# Nanobody variants against a Rhodococcus isopentenyl-diphosphate delta-isomerase

The target was isopentenyl-diphosphate delta-isomerase from Rhodococcus.

Target sequence: MTLEPDLDIRRHVRLVDDASSDLGIVDKLHAHKDGGVRHRAFSVFMFSLDRRLLLQQRAATKYHWPLVWSNSCCGHPLSKSSVLGDAALRLQQELNVQAIDLTEAGTVEYRFDDSASDLTEWELNHVLFGTIGSTVAPNPDEVAATELVTPQQLREACAGRNVSAWFSTVLDTLLTSEVFLESKFSSEWQPTQGDRQ

Starting nanobody, numbered sequentially along the chain: QVQLVESGGGLAQAGGSLRLSCAASGRLSSNARMAWFRQPPGKEREFVAAGSWAAGVTYYADSVKGRFTISRDNAKNTVYLQMNSLKPEDTAVYYCAATDNPFGSIFFNADYWGQGTQVTVSS

The two are predicted to dock like this:
């Protein structure tokens, strides 16, 4: 076991093996090059009190996926024991926002290759959600724009926007999770009422 | 425009099996997500299973986990629902749905729907 005093949640990722056991820490760029290395990630879905979803657009200066729209906050947990704590830290760093009742909905594993950038996202992703608990104040070094959307607006907001490769996968994981279905947000974000074509 | 055509419905006995097919015509991206929904008699449409093969992920309603399997034939742009250990509660019209919307959820914002195929499971 090595001490890792210089860990930086913006630069490092935690690798996992096939059994999701910890394999240690590597540089983020290393984990995404040459077909990628399987590592932990999280995706946060923040909701307003009136049940709208907070989207973010990544800043132009971000190395990975600049100017791409996604859920409220994504990152790579470094803590072995607290994905929720690392997510709360990134929410503060990117959006200066506090979460109320930040909760893990589930996990999903995916692999996306981007031939244009020669990068790969091979992630065991912890899908989290919570309530916006303070004024959202985006950090312009991390976030270019934010938007609160209803389910209908989310469909309409996709026109002409670049969106993260993982967005729909982590959203579907959230919406099928038992803990989300039992939450106060589920009535607004449930397909059984709005899907009667 | 994309059209979805279901087939494979019919009458089955409890404990039996059926395999539903959904053939897509027109332009769906390789990243499109496809799903099965069902509408039991007198009830609202409900989710059954979904797949995102670009991501390598499938989803199942709790009521069908372990009994139903969604799969895709990439060459034919066709999605299947293998339905095993059928119960009378599985009686419904089964609908295939699809979305190409990268912000969309197959659960809310399916862009395309099939006509439905009846599945009836007798006790």
């Amino acid at each position: 076991m090595t001490l890792e005093p210089d860990l930086d949640i913006r630069r490092h990722v935690r690798l996992v093996d096939d059994a999701s056991s910890d394999l240690g820490i590597v540089d983020k760029l290393h984990a995404h090059k040459d077909g990628g290395v399987r590592h932990r990630a999280f995706s946060v879905f923040m909701f307003s009190l009136d049940r709208r979803l907070l989207l973010q657009q990544r800043a132009a200066t971000k190395y990975h996926w600049p100017l791409v729209w996604s859920n409220s906050c994504c990152g790579h947990p470094l803590s072995k024991s607290s994905v929720l704590g690392d997510a709360a830290l990134r929410l503060q760093q990117e959006l200066n926002v506090q979460a109320i009742d930040l909760t893990e909905a589930g996990t999903v594993e995916y692999r996306f290759d981007d031939s244009a950038s020669d990068l790969t996202e091979w992630e065991l992703n912890h899908v989290l959600f919570g309530t916006i608990g303070s004024t959202v104040a985006p950090n312009p070094d991390e976030v270019a724009a934010t938007e609160l959307v209803t389910p209908q607006q989310l469909r309409e907001a996709c026109a002409g926007r670049n969106v993260s490769a993982w967005f729909s996968t982590v959203l579907d994981t959230l919406l099928t999770s038992e803990v989300f279905l039992e939450s106060k947000f589920s009535s607004e974000w449930q397909p059984t009422q709005g899907d009667r074509q | 425009q994309v059209q979805l055509v279901e087939s494979g419905g019919g009458l089955a006995q409890a404990g039996g099996s059926l395999r539903l097919s959904c053939a897509a015509s027109g332009r769906l991206s390789s990243n499109a997500r496809m799903a099965w929904f069902r509408q039991p008699p007198g009830k609202e449409r409900e989710f059954v299973a979904a797949g995102s093969w670009a991501a390598g992920v499938t989803y199942y309603a709790d009521s069908v986990k372990g009994r139903f399997t969604i799969s895709r034939d990439n060459a034919k742009n066709t999605v299947y629902l293998q339905m095993n250990s059928l119960k009378p509660e599985d009686t419904a019209v089964y609908y295939c749905a699809a979305t190409d919307n990268p912000f969309g959820s197959i659960f809310f914002n399916a862009d395309y729907w099939g006509q439905g195929t009846q599945v009836t499971v007798s006790s």

The structures and binding effects described here, however plausible, were computed rather than measured.

## 1. F107→I and F108→L

Under F107→I and F108→L, both in CDR3, predicted affinity rose sharply. I107 kept the phenylalanine's contacts with target D172, T176 and P191 and added L175. L108 held target L175, W189 and Q190, gave up P191, and made a backbone hydrogen bond with T192. Smaller aliphatic side chains may have let the loop settle better here. This became the baseline.

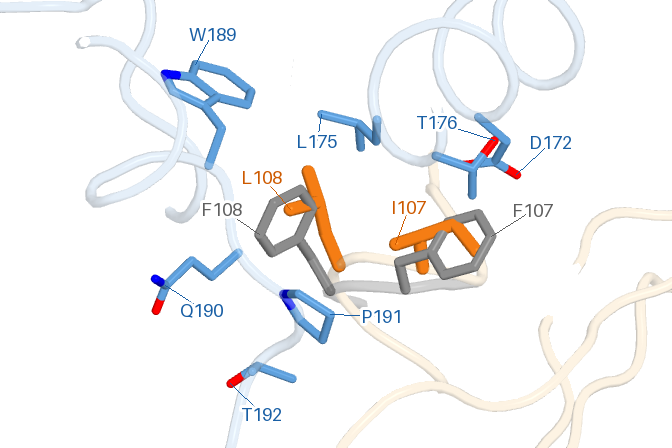
F107→I and F108→L near target L175, W189 and P191, with old side chains gray, new ones orange and target residues blue. Here and below, any dashes link polar atoms that lie close in one sampled model; the text follows the consensus of the predictions, so the two can differ.

## 2. V57→P, Y59→F, P102→G and L108→Y

Relative to the baseline, V57→P, Y59→F, P102→G and L108→Y seemed to strongly disfavor complex formation in the model, which found no reliable placement. In CDR2, Y59 had hydrogen-bonded to the target T169 backbone, and phenylalanine lacks the hydroxyl for that. Moving prolines could also have reshaped both loops.

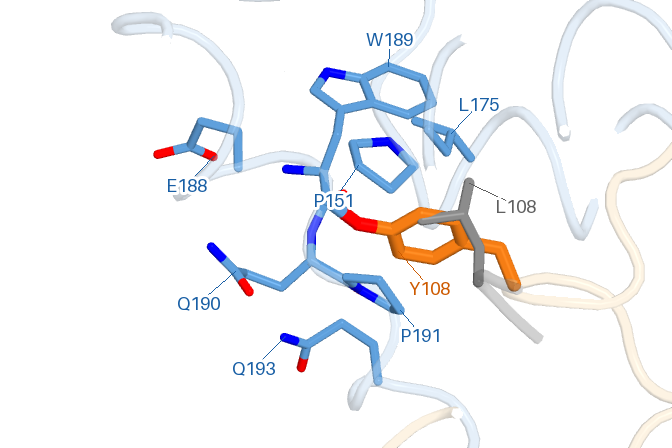
L108→Y with target L175, W189 and Q190.

## 3. Y59→V, G104→K, S105→G and I106→V

The variant with Y59→V, G104→K, S105→G and I106→V looked like a large step backward in predicted binding. Its position on the target was uncertain. G104 and I106 had only grazed the surface, so the likelier costs were losing the Y59 ring against target D172, T173 and T176, and the S105 hydrogen bond to D172.

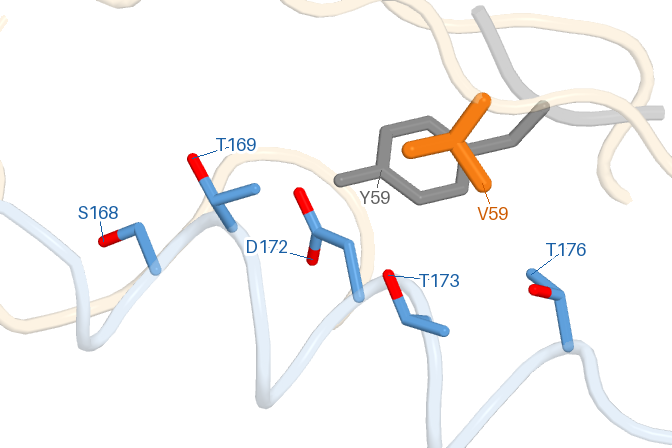
Y59→V with target T169, D172 and T173.

## 4. S105→T and I106→F

With S105→T and I106→F, modelled binding was probably much looser. Yet T105 preserved serine's packing on target L171 and hydrogen bond to D172, and F106 now rested against D172. Elsewhere, binder R33, Y59 and F103 lost some packing. Added bulk may have shifted the nanobody, but the local contacts did not explain the drop.

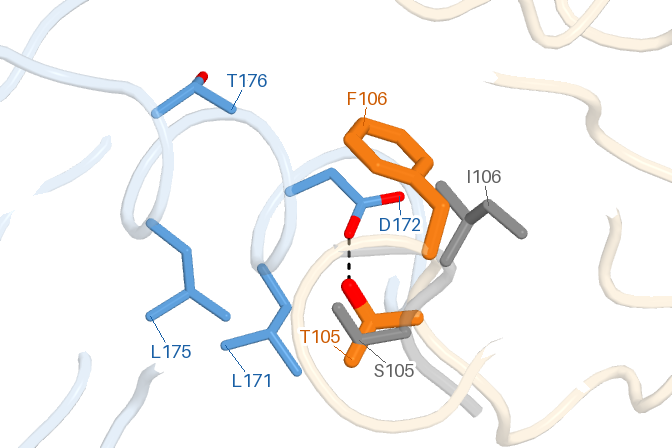
S105→T and I106→F with target L171 and D172.

## 5. Y59→K and S105→D

Under Y59→K and S105→D, predicted affinity fell steeply, and no dependable complex emerged. Lysine removed an aromatic face from the target helix, while aspartate replaced a hydroxyl that had bonded to target D172. Repulsion between the two carboxylates was a plausible contributor.

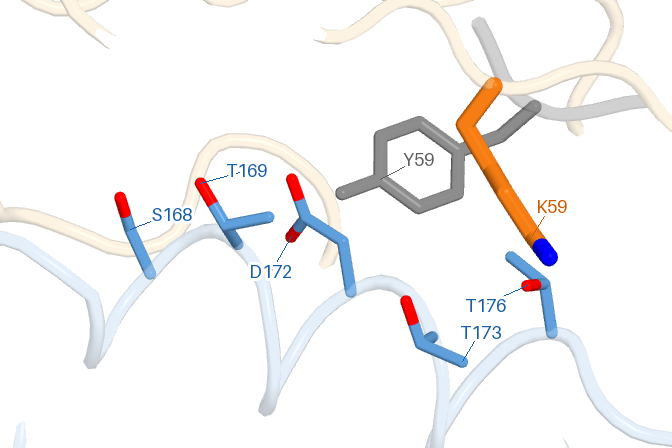
Y59→K with target T169, D172 and T173.

## 6. Y59→S and N101→S

Compared with the baseline, Y59→S and N101→S were predicted to disfavor binding. S59 made no persistent contact, presumably being too short to stand in for tyrosine despite its hydroxyl. In CDR3, S101 only brushed target R155, whose backbone had hydrogen-bonded with N101. Either loss could have mattered.

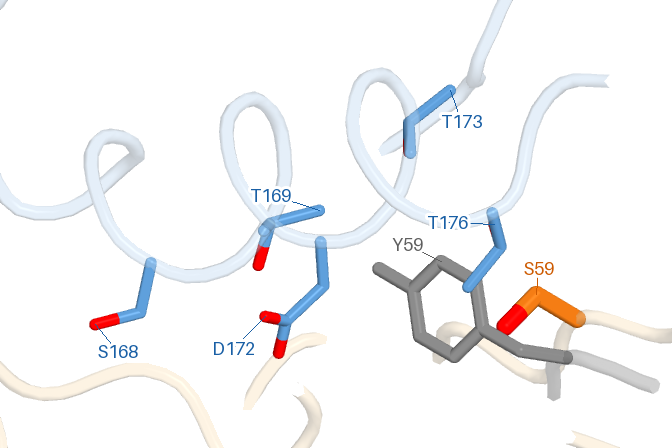
Y59→S with target T169, D172 and T176.

## 7. S52→R and S105→V

The S52→R, S105→V variant looked like a major setback in the prediction. It had no trustworthy binding mode. Valine could not reproduce serine's hydrogen bond to target D172, and a long arginine may have crowded CDR2 where S52 had lightly met target T169.

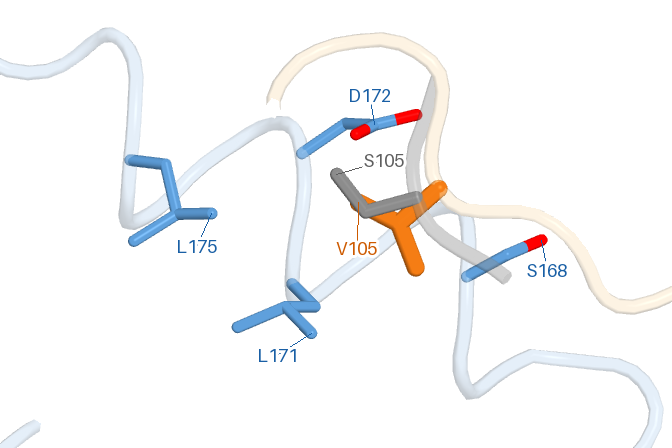
S105→V with target L171 and D172.

## 8. G104→L and N109→F

With G104→L and N109→F, the computed complex was probably tighter. G104 had skimmed target S168, whereas L104 lay against R155 and C158. N109 had packed only on target R155, and F109 extended this to P151 and L154. Covering that helix's nonpolar surface apparently outweighed the loss of binder N101's hydrogen bond. Both changes entered the baseline.

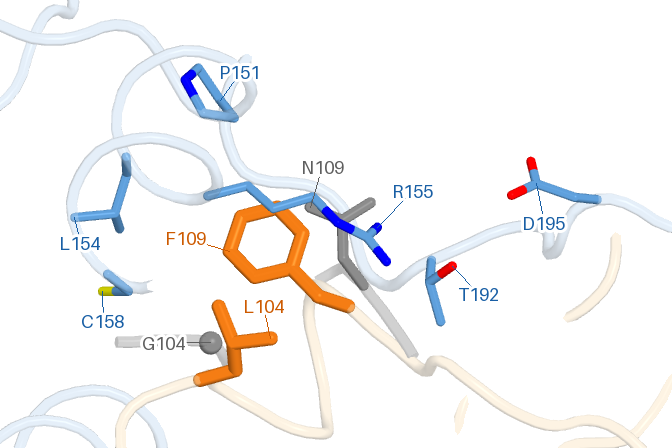
G104→L and N109→F with target P151, L154, R155 and C158.

## 9. V57→D, P102→Y, S105→A and I107→L

Under V57→D, P102→Y, S105→A and I107→L, expected affinity dropped sharply. D57 traded packing on target V108 for F112 and a hydrogen bond to T169, while binder Y59 lost its bond to the T169 backbone. A105 gave up serine's bond to target D172. Y102 and L107 kept their predecessors' contacts, so suspicion fell more on the rearranged hydrogen bonds.

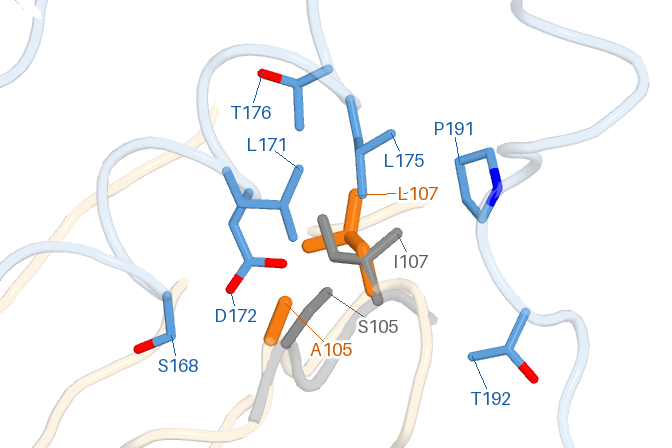
I107→L and S105→A with target L171, D172 and L175.

## 10. L108→Y and A110→V

Against the baseline, L108→Y and A110→V strongly disfavored the modelled complex. Y108 kept target W189 and reached P151 and Q190, but lost L175, as did neighboring binder I107. V110, like alanine, made only glancing contact. The larger ring may have levered CDR3 away from target L175.

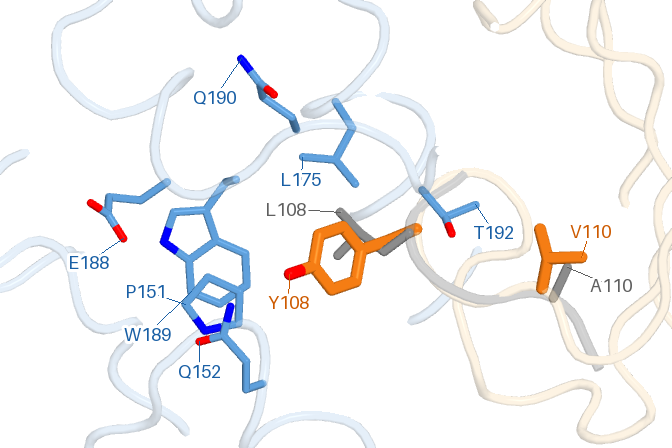
L108→Y and A110→V with target P151, L175 and W189.

## 11. L104→D and A110→E

The L104→D, A110→E variant looked like a wash in predicted affinity. D104 exchanged leucine's packing on target R155 and C158 for a salt bridge with R155, and E110 found no lasting partner. Position 104 seemed able to use either the arginine's aliphatic stem or its charge. The baseline stood.

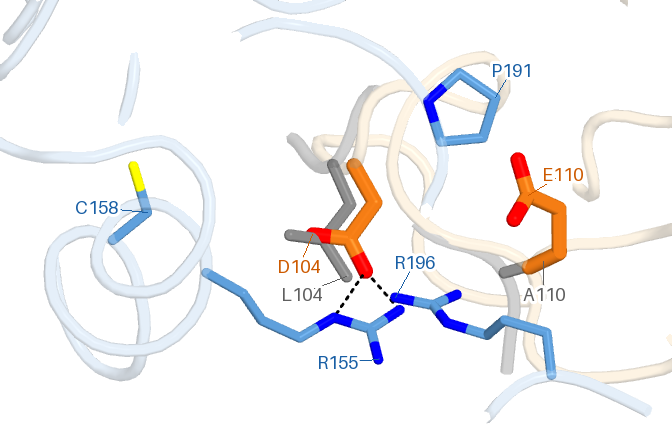
L104→D and A110→E with target R155 and C158.

## 12. R33→K, S52→E, D100→Q and F103→G

With R33→K, S52→E, D100→Q and F103→G, predicted binding was probably tighter. E52 packed and hydrogen-bonded against target T169, which serine had scarcely reached. In CDR1, K33 kept arginine's bond to target S168, and position 100 stayed off the interface. G103 surrendered packing on target V163, S164 and A165, so that ring was apparently dispensable. No change could be credited alone, and all four joined the baseline.

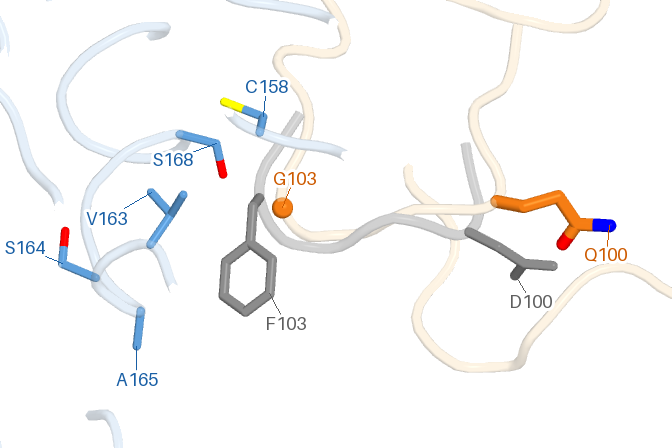
F103→G and D100→Q with target V163, S164 and A165.

## 13. V57→G, L104→F, I107→A and Y112→P

Under V57→G, L104→F, I107→A and Y112→P, computed affinity went down. G57 lost target V108, and A107 no longer packed on D172, T176 or P191, though it kept L175. F104 gained packing on target R155, C158 and A159, while position 112 remained out of contact. The gain evidently did not make up for the trimmed side chains.

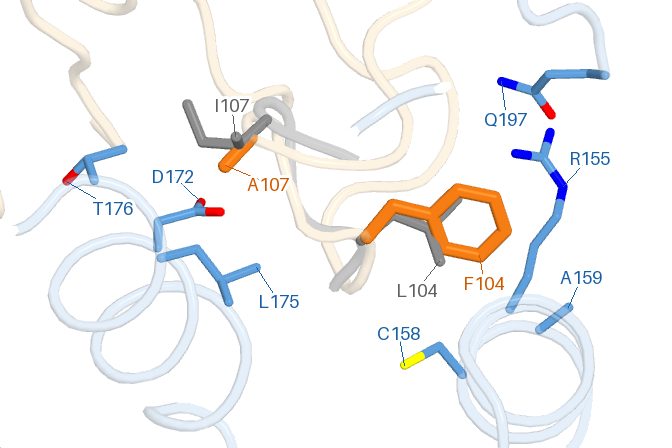
I107→A and L104→F with target R155, C158 and L175.

## 14. I107→H and F109→I

Relative to the baseline, I107→H and F109→I were predicted to weigh heavily against binding. The more polar H107 kept target L175 and P191 but lost D172 and T176. I109 retained target R155 without reaching P151 or L154, and binder D111 lost its salt bridge. Both hydrophobic patches seemed less well covered.

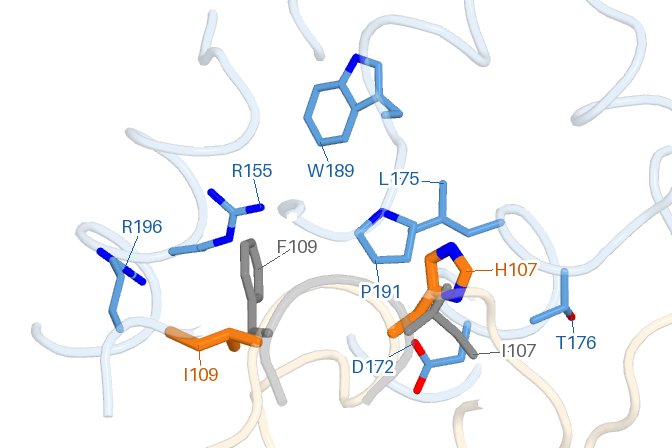
I107→H and F109→I with target R155, L175 and P191.

## 15. E52→D and G103→S

The E52→D, G103→S variant looked about even with the baseline in modelled affinity and was not adopted. D52 kept the hydrogen bond to target T169 without glutamate's packing, and S103, like glycine, only skirted target C158 and S168. Either acid seemed adequate at 52.

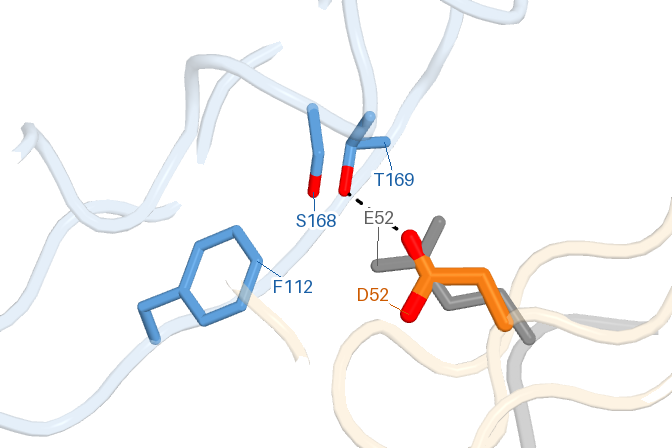
E52→D with target S168 and T169.

## 16. P102→A, S105→F, F109→L and Y112→L

With P102→A, S105→F, F109→L and Y112→L, the predicted complex was probably far looser. A102 lost the backbone bond to target S168, and F105 lost serine's bond to D172. L109 made a backbone bond to target R155 but abandoned the ring's packing on P151, L154 and R155. Position 112 still had no steady partner. Several CDR3 supports went together, so none could be singled out.

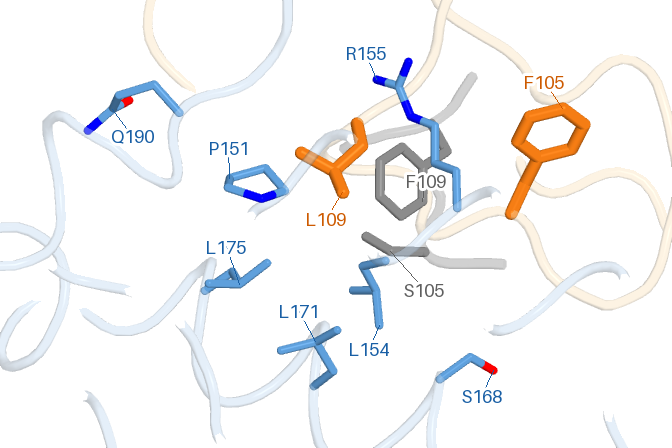
F109→L and S105→F with target P151, R155 and S168.

## 17. G103→L and D111→Y

Under G103→L and D111→Y, predicted affinity held about steady, and the baseline stayed. L103 touched the target only lightly around V163 to A165. Y111 gave up the salt bridge with target R155 for a passing contact, suggesting that this charge pair was not essential.

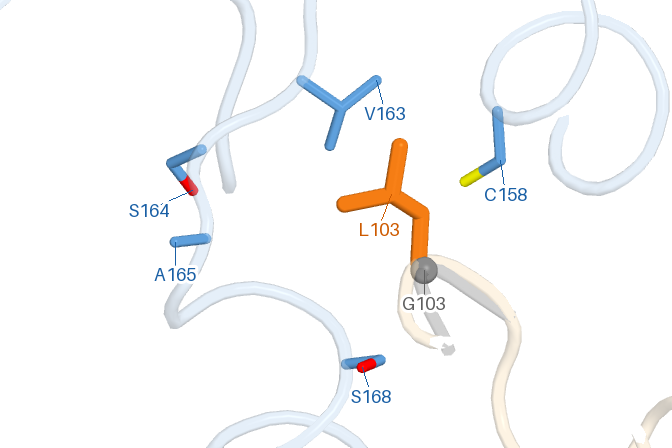
G103→L with target V163, S164 and A165.

## What the predictions favored

The best design was variant 12, with a confidently modelled interface and much better predicted binding than the start. It carried R33→K, S52→E, D100→Q, F103→G, G104→L, F107→I, F108→L and N109→F.

Final sequence: QVQLVESGGGLAQAGGSLRLSCAASGRLSSNAKMAWFRQPPGKEREFVAAGEWAAGVTYYADSVKGRFTISRDNAKNTVYLQMNSLKPEDTAVYYCAATQNPGLSIILFADYWGQGTQVTVSS

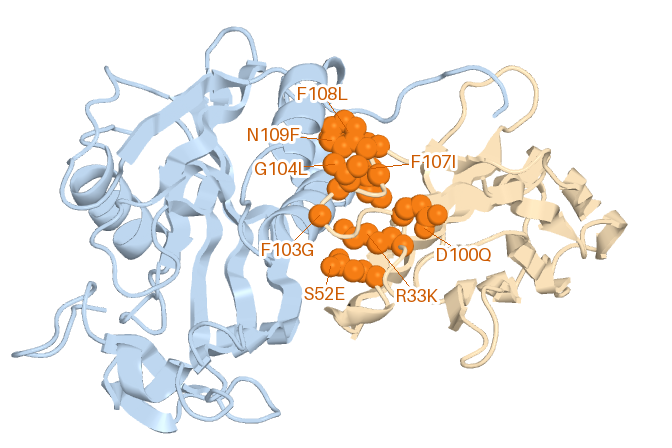
The whole final complex, with the target pale blue, the nanobody pale orange and side chains that differ from the start as orange spheres.

The predictions favored hydrophobic CDR3 side chains of particular shapes: isoleucine at 107 over target L175, T176 and P191, leucine at 108 against L175 and W189, and phenylalanine at 109 across P151, L154 and R155. Along the target helix from S168 to T173, they favored binder Y59 for packing and a backbone hydrogen bond, a small S105 hydroxyl for D172, and an acid at 52 for T169. Valine at 57 supplied packing on target V108.

Binder positions 103, 104 and 111 were more forgiving. The changes to avoid were replacing Y59 or S105, putting tyrosine at 108, shrinking 107 or making it polar, and removing the ring at 109. All were predicted to bind worse, though each was tested only alongside other changes.